Designing an antibody Fv against ribosomal protein uS15

How do you bury greasy aromatic rings when they sit among charged side chains that prefer water? That is the problem posed by a mostly helical site on uS15, a protein of the bacterial small ribosomal subunit, where phenylalanine and tyrosine lie beside arginine and lysine.

The target sequence: MMLNKIIKDTIIKKFAVHKNDTGSTEIQVAILTKEIEELTKHLKENKHDFSSRYGLFKKIGQRRKLLKYFKKENLEGFEKLTANLKL

The starting Fv: VH: EVQLVESGGGVVQPGGSLRLSCVASGFTVSSYNMNWVRQAPGKGLEWVAFVWFDGSGKYYAESVRGRFTISRDDSKNTVFLQMDSLRPEDTAIYYCAKDYYDEETGTFQPALDHWGQGTLVTVSS VL: QSALTQPASVSGSPGQSITISCTGTTSDGGKITYVSWYQQHPGKAPKAIIFDVSKRLSGISNRFSGSKFGNTASLTISGLQAEDEADYYCAAVTKNRPGLFGGGTKVTVL

In silico complex, binder last:
């Protein structure tokens, strides 16, 4: 499930590492986290939607991979990000 | 090494029951989506039953819905297919198969990467 | 009945390329996703060769490639060899099904 532009722009502004940041690890993880939340809500009402359920698994895995990499490269940033996202 | 071994097939009369077992080794069945796929003699593959790794949901082909039940016993690392009210059209080789887990991406892929050898079920008088 | 349509047979000569199509219908819960391909030699269990449309399983020759355009997936076998003679099945996920096989394609190497 894709987020609309307004929601993405809000996330980009909130989690940007610098003024022009649109693609940092923090932003990517934040966007994935919101997408995961929206898909989880969708699947509570649509438990038989197998294609969406596999999509959810894919996003969770993508986020986990990014966080694993981020923890190795910037532990302080990882701790701040996971706290902000309540992960 | 990942292995799946099916058993419990045999000859049974119409209306009878059989319970197929699929013993897994090299992985934990409760960590993967598990599947039963059948193939009638000379015919193609049919996806018969499915269960999510966390047990949150199951699927059955319309042709077997209400008659077959997928289940598992995590303590024995075994998946079952209970088959009731069997019909001649249920005659097939039954395969147990596991979903592929891509460790590189940390995601399940709906692809059956490991299959057992199959067990033959024949329904005839 | 299968809602994924494959040709019944495809043939080619050694060294040639062949393509097997797999087309979904809208009547089976919408668009097909997460296409996978399986090879089955006589008397053997199926073997996964392609997952997620175009990705090869470990140990699968790069002669096997997959693609998708619209609701039609394709498996291409380049450099056709005698051991490629087998039945090939596509499979996909739909909204209502965790897995759905095509009818199968018999590949003959001439």
């Amino acid at each position: 499930m894709m987020l609309n532009k307004i929601i993405k722009d809000t996330i980009i502004k909130k989690f940007a590492v610098h003024k022009n940041d649109t693609g940092s690890t923090e932003i990517q993880v934040a966007i994935l986290t919101k997408e995961i939340e929206e898909l989880t809500k969708h699947l509570k009402e649509n438990k038989h939607d197998f294609s969406s359920r596999y999509g959810l698994f894919k996003k969770i895995g993508q986020r986990r991979k990014l966080l694993k990499y981020f923890k190795k490269e910037n532990l302080e940033g990882f701790e701040k990000l996971t706290a902000n996202l309540k992960l | 090494e990942v292995q799946l071994v099916e058993s419990g097939g045999g000859v049974v009369q119409p209306g009878g029951s059989l319970r197929l077992s699929c013993v897994a080794s090299g992985f934990t069945v409760s960590s993967y989506n598990m599947n039963w796929v059948r193939q009638a003699p000379g015919k193609g593959l049919e996806w018969v039953a499915f269960v999510w790794f966390d047990g949150s949901g199951k699927y059955y082909a319309e042709s077997v819905r209400g008659r077959f039940t997928i289940s598992r016993d995590d303590s024995k690392n075994t998946v079952f297919l209970q088959m009731d009210s069997l019909r001649p059209e249920d005659t097939a080789i039954y395969y147990c198969a596991k979903d592929y887990y891509d460790e590189e991406t940390g995601t399940f892929q709906p692809a059956l990467d490991h299959w057992g050898q199959g067990t033959l079920v024949t329904v005839s008088s | 009945q299968s809602a994924l349509t494959q040709p019944a047979s495809v043939s080619g000569s050694p060294g040639q390329s062949i393509t097997i199509s797999c087309t979904g219908t809208t009547s089976d819960g919408g668009k097909i996703t997460y296409v996978s391909w399986y090879q089955q030699h006589p008397g053997k269990a199926p073997k996964a060769i392609i997952f997620d449309v175009s990705k090869r399983l470990s140990g699968i020759s790069n002669r096997f490639s997959g693609s998708k355009f619209g609701n039609t997936a394709s498996l291409t076998i380049s450099g056709l060899q005698a051991e490629d003679e087998a039945d090939y099945y596509c499979a996909a996920v739909t909204k209502n099904r965790p897995g759905l096989f095509g009818g199968g394609t018999k590949v003959t190497v001439l």

Every structure and binding outcome here is predicted rather than measured. HC and LC mark the binder's heavy and light chains, each numbered sequentially.

At the start, HC W52 lies against target F50, R53, Y54 and F57, while LC V93 meets target F50, S51 and Y54. Polar contacts come from both chains.

Trial 1. Problem: What happens with HC N to T at position 33, F to W at position 53 and D to Q at position 54? Solution: The set is predicted to impair binding and is dropped. Originally, HC N33 hydrogen-bonds to target Y54, HC F53 rests on target F57, and HC D54 forms a salt bridge with target R53. Losing that charge may hurt, but the variant cannot be placed reliably and no substitution is isolated.

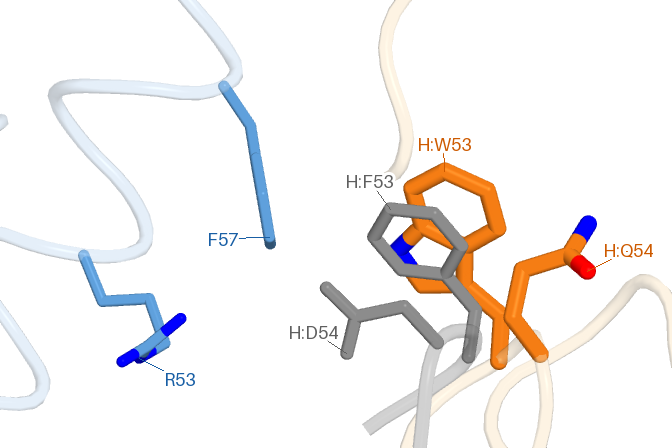
HC D to Q at position 54 and F to W at position 53 near target R53 and F57, with old side chains gray, new ones orange and target residues blue. Here and below, any dashes link polar atoms that lie close in one sampled model; the description keeps to bonds found in a majority of the models.

Trial 2. Problem: What about HC E to P at position 104 and F to Q at position 108, with LC K to H at position 95? Solution: The combination is predicted to be neutral and is not kept. HC 104 still grazes target K65, HC 108 leaves target F57, and LC 95 loses its backbone hydrogen bond with target F50. New contacts elsewhere, including hydrogen bonds to target S51 and K65, may compensate.

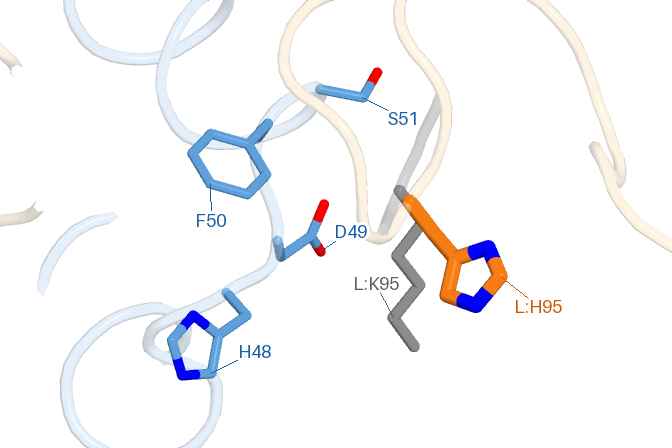
LC K to H at position 95 beside target H48, D49, F50 and S51.

Trial 3. Problem: How does LC P to L at position 98, in CDR-L3, fare? Solution: It is computed to be unfavorable, so proline stays. The proline ring sits against target F50. Leucine's contacts are uncertain, but hydrophobicity alone seems no replacement for a compact, rigid ring.

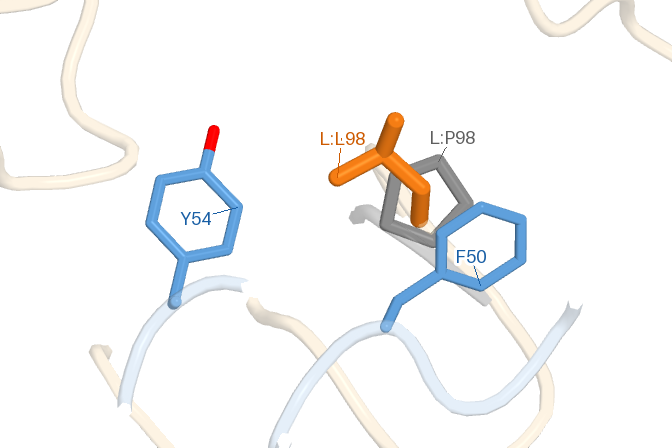
LC P to L at position 98 near target F50 and Y54.

Trial 4. Problem: What does LC V to Y at position 93 do in the same loop? Solution: It is predicted to destabilize the complex greatly and is discarded. Valine nestles among target F50, S51 and Y54. Tyrosine plausibly overfills that space, though no dependable model confirms this.

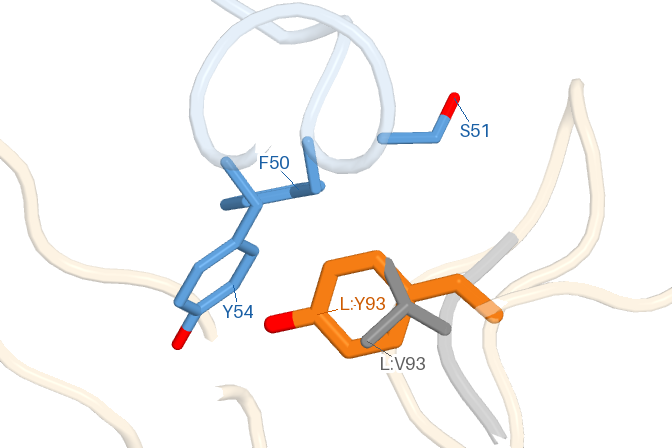
LC V to Y at position 93, overlaid on the earlier pose, with target F50, S51 and Y54.

Trial 5. Problem: And HC F to L at position 53, in CDR-H2? Solution: This is predicted to be deleterious, so phenylalanine remains. The variant's placement is unclear, but leucine may be unable to reproduce the ring-to-ring fit with target F57.

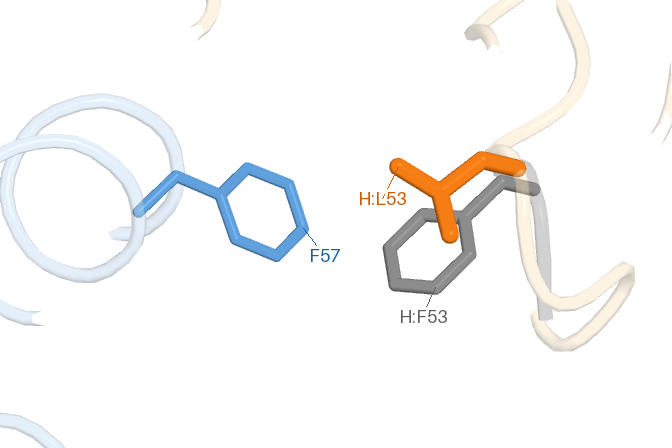
HC F to L at position 53 beside target F57.

Trial 6. Problem: What follows from HC F to I at position 53 and D to L at position 99, plus LC Y to G at position 34? Solution: The trio is computed to be unfavorable and is set aside. It removes the HC ring against target F57, the HC carboxylate bonded to target Y54, and the LC ring covering that same tyrosine. Without a trustworthy structure, any of these could be responsible.

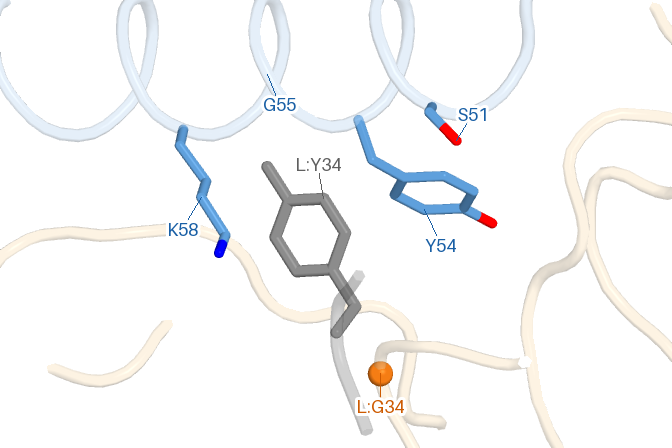
LC Y to G at position 34 near target S51, Y54, G55 and K58.

Trial 7. Problem: How does LC Y to F at position 34, in CDR-L1, fare? Solution: It is predicted to improve binding, giving the best design so far. Tyrosine touches target Y54 and hydrogen-bonds to the backbone of target G55. Phenylalanine gives up that bond but lies against target Y54, G55 and K58, while LC T94 gains a backbone hydrogen bond with target S51. Removing the hydroxyl probably lets the ring settle closer to the helix.

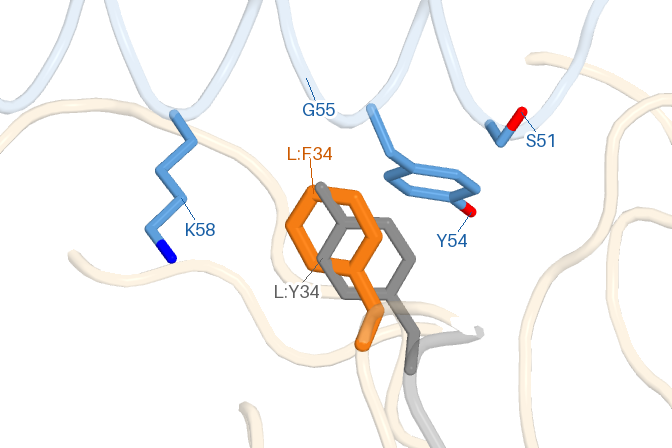
LC Y to F at position 34 near target S51, Y54, G55 and K58.

Trial 8. Problem: What about LC P to W at position 98? Solution: It is predicted to be strongly deleterious and is rejected. Tryptophan still contacts target F50, but the HC loses hydrogen bonds to target R53 and R64. The larger ring may shift the whole Fv.

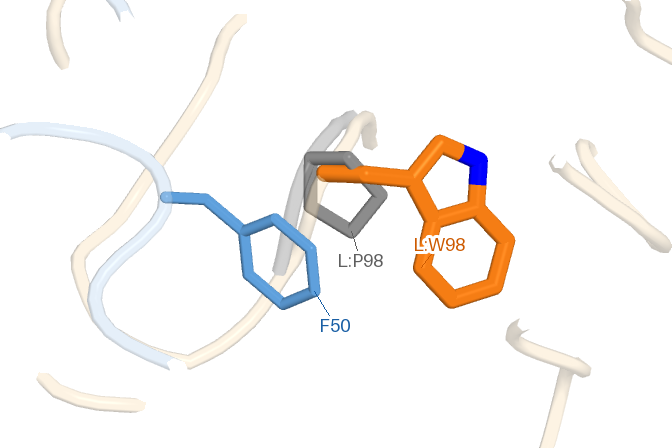
LC P to W at position 98 beside target F50.

Trial 9. Problem: What comes of HC T to I at position 107, with LC F to Y at position 34 and T to S at position 94? Solution: Together they are predicted to impair binding severely, and none is kept. HC 107 moves from target F57 to K58, LC 34 resumes its original contacts, and LC 94 loses its backbone bond with target S51. A salt bridge between LC D52 and target K58 also disappears, suggesting a poorer LC fit.

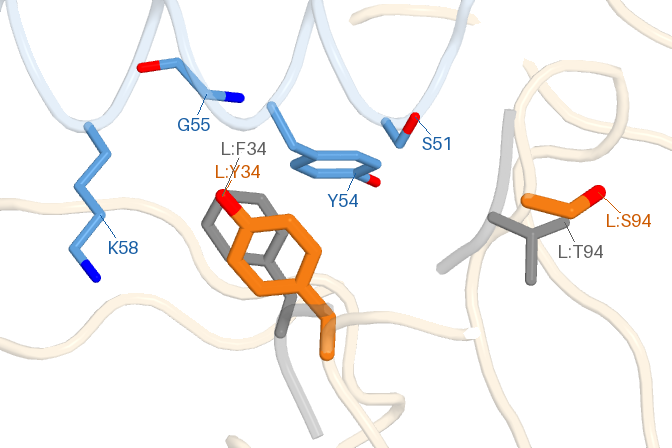
LC F to Y at position 34 and T to S at position 94, with target S51, Y54, G55 and K58.

Trial 10. Problem: What does HC Y to K at position 59, in CDR-H2, do? Solution: It is computed to be highly unfavorable, so tyrosine stays. Both residues touch target F50, so the contacts alone do not explain this. A flexible, charged chain may simply cover that ring poorly.

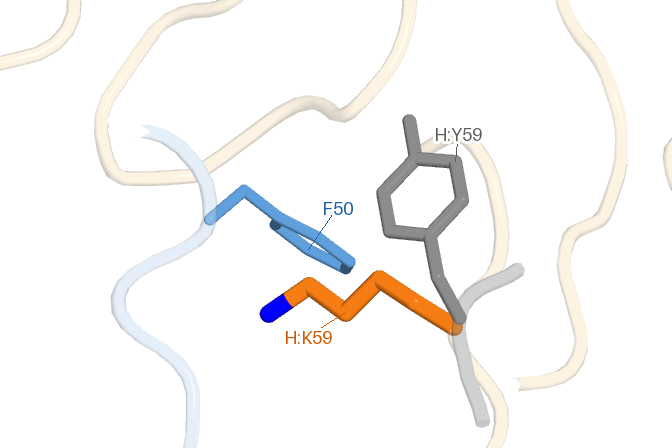
HC Y to K at position 59 beside target F50.

Trial 11. Problem: How about HC S to I at position 56 and P to Y at position 110, with LC D to G at position 52? Solution: The set is predicted to destabilize the complex sharply and is dropped. The old residues respectively hydrogen-bond to target R53, lean on target Y54 and pair with target K58. Lost polar partners or added bulk could matter, but the new arrangement is unresolved.

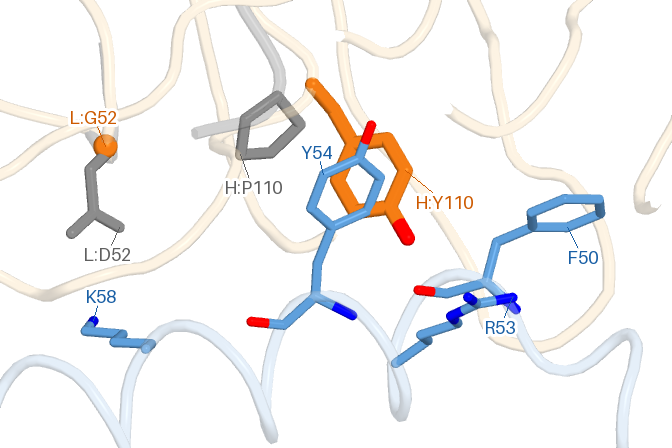
HC P to Y at position 110 and LC D to G at position 52, overlaid on the earlier pose, with target F50, R53, Y54 and K58.

Trial 12. Problem: What happens with HC T to A at position 105 and P to L at position 110, plus LC P to R at position 98? Solution: This is predicted to be very deleterious, leaving the best design so far unchanged. Beforehand, HC T105 contacts target G61 and R64, and the prolines meet target Y54 and F50. No reliable pose emerges, though replacing both prolines may loosen their loops.

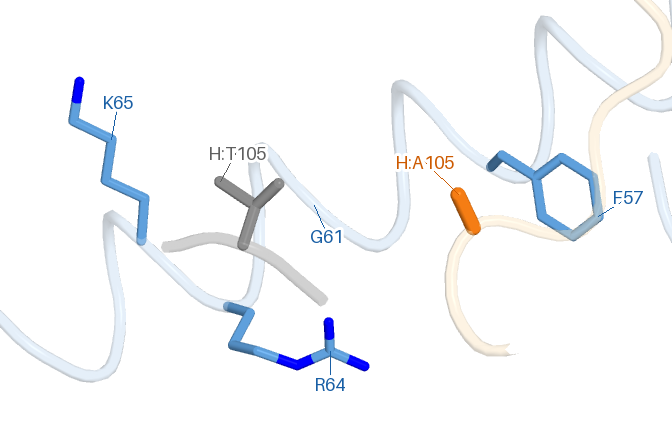
HC T to A at position 105, overlaid on the earlier pose, with target F57, G61, R64 and K65.

Trial 13. Problem: What follows from HC T to S at position 107 and F to P at position 108, with LC V to T at position 93? Solution: The combination is predicted to be beneficial and becomes the best design so far. HC 107 stays on target F57, while HC P108 presses against target Y54 and F57, which phenylalanine only brushed. LC T93 retains target F50 and S51 but not Y54. Other LC residues gain hydrogen bonds to target S51, though HC T105 loses one to target R64. Either chain could account for the gain.

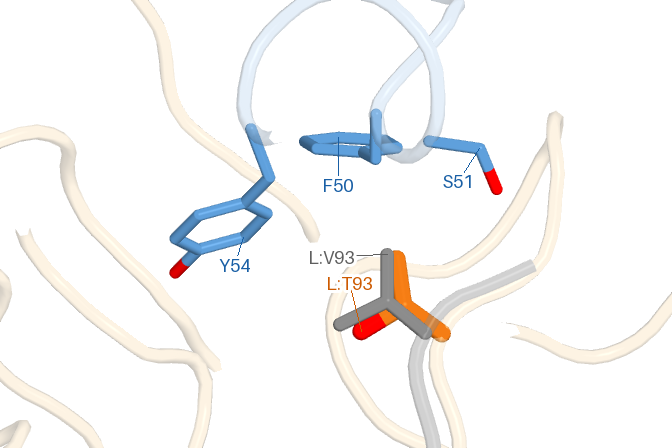
LC V to T at position 93 among target F50, S51 and Y54.

Trial 14. Problem: And HC S to G at position 56, with LC D to Q at position 52 and T to I at position 93? Solution: These are computed to be strongly unfavorable and are discarded. HC 56 loses its hydrogen bond to target R53, and LC 52 its salt bridge with target K58. LC 93 trades target F50 for Y54, and LC hydrogen bonds to target S51 break. The polar losses plausibly add up.

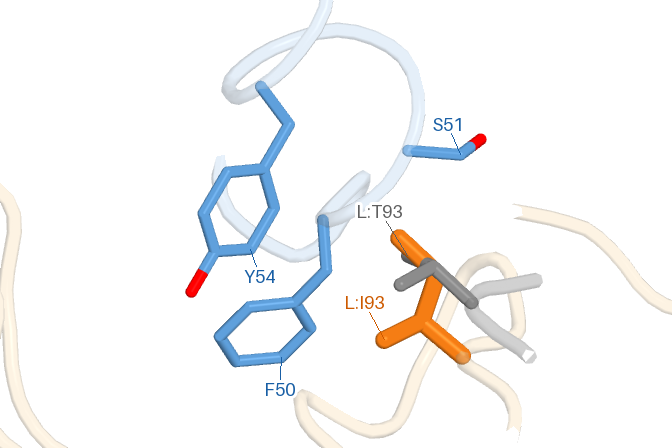
LC T to I at position 93 among target F50, S51 and Y54.

Trial 15. Problem: What comes of HC D to E at position 99, G to D at position 106 and Q to T at position 109, all in CDR-H3? Solution: They are predicted to stabilize the complex and are carried forward. HC E99 keeps the hydrogen bond to target Y54 and adds packing, while HC 109 still only skims that ring. HC D106 keeps its backbone bond to target R64, adds a salt bridge to it, and lies against target G61, R64 and K65. Charge pairing is a likely contributor, but is not tested alone.

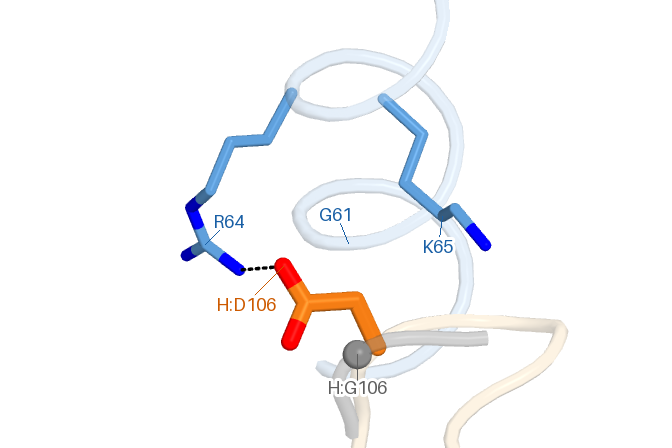
HC G to D at position 106 near target G61, R64 and K65.

Trial 16. Problem: What does LC N to E at position 96 do? Solution: It is predicted to be neutral and is not adopted. Asparagine grazes target H48 and F50, and glutamate only the latter, so this position seems peripheral.

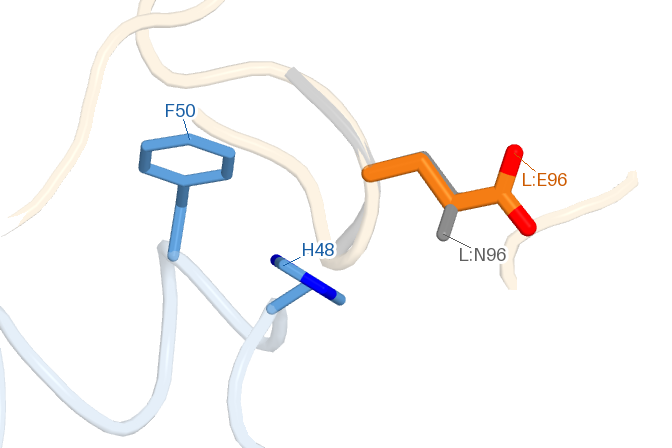
LC N to E at position 96 near target H48 and F50.

The best design overall combines the substitutions of trials 7, 13 and 15. It is predicted to bind far better than the start, with moderate confidence in its modelled interface.

Its sequence: VH: EVQLVESGGGVVQPGGSLRLSCVASGFTVSSYNMNWVRQAPGKGLEWVAFVWFDGSGKYYAESVRGRFTISRDDSKNTVFLQMDSLRPEDTAIYYCAKEYYDEETDSPTPALDHWGQGTLVTVSS VL: QSALTQPASVSGSPGQSITISCTGTTSDGGKITFVSWYQQHPGKAPKAIIFDVSKRLSGISNRFSGSKFGNTASLTISGLQAEDEADYYCAATTKNRPGLFGGGTKVTVL

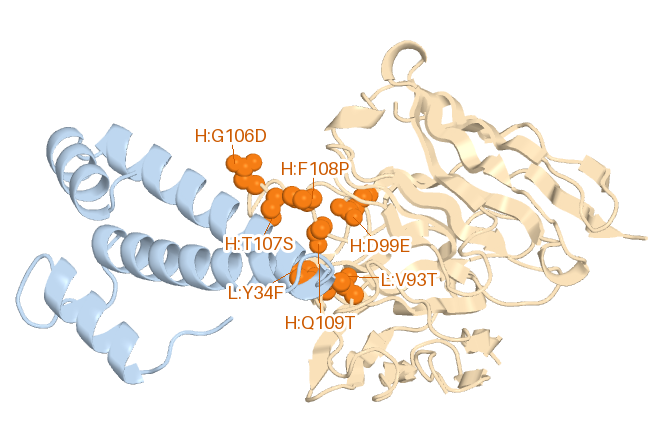
The final complex, with the target pale blue, the binder pale orange and side chains that differ from the start as orange spheres.

What does this target want? The predictions favor rings around target F50, Y54 and F57: aromatics at HC 50, 52, 53 and 59, phenylalanine at LC 34, and prolines at LC 98 and HC 108 and 110. Single substitutions support the choices at HC 53 and 59 and LC 34 and 98, while the others rest on contacts or grouped changes.

Around this core, the favored design offers acids at HC 54, LC 52 and HC 106 to target R53, K58 and R64, respectively. It hydrogen-bonds to target Y54 through HC N33 and E99, and to target R53 through HC S56, and keeps a small residue at LC 93 beside target S51. The predictions argue against bulk at LC 93 or 98, against replacing the aromatics at HC 53 or 59 and, more tentatively, against removing the acids that meet the target's positive charges.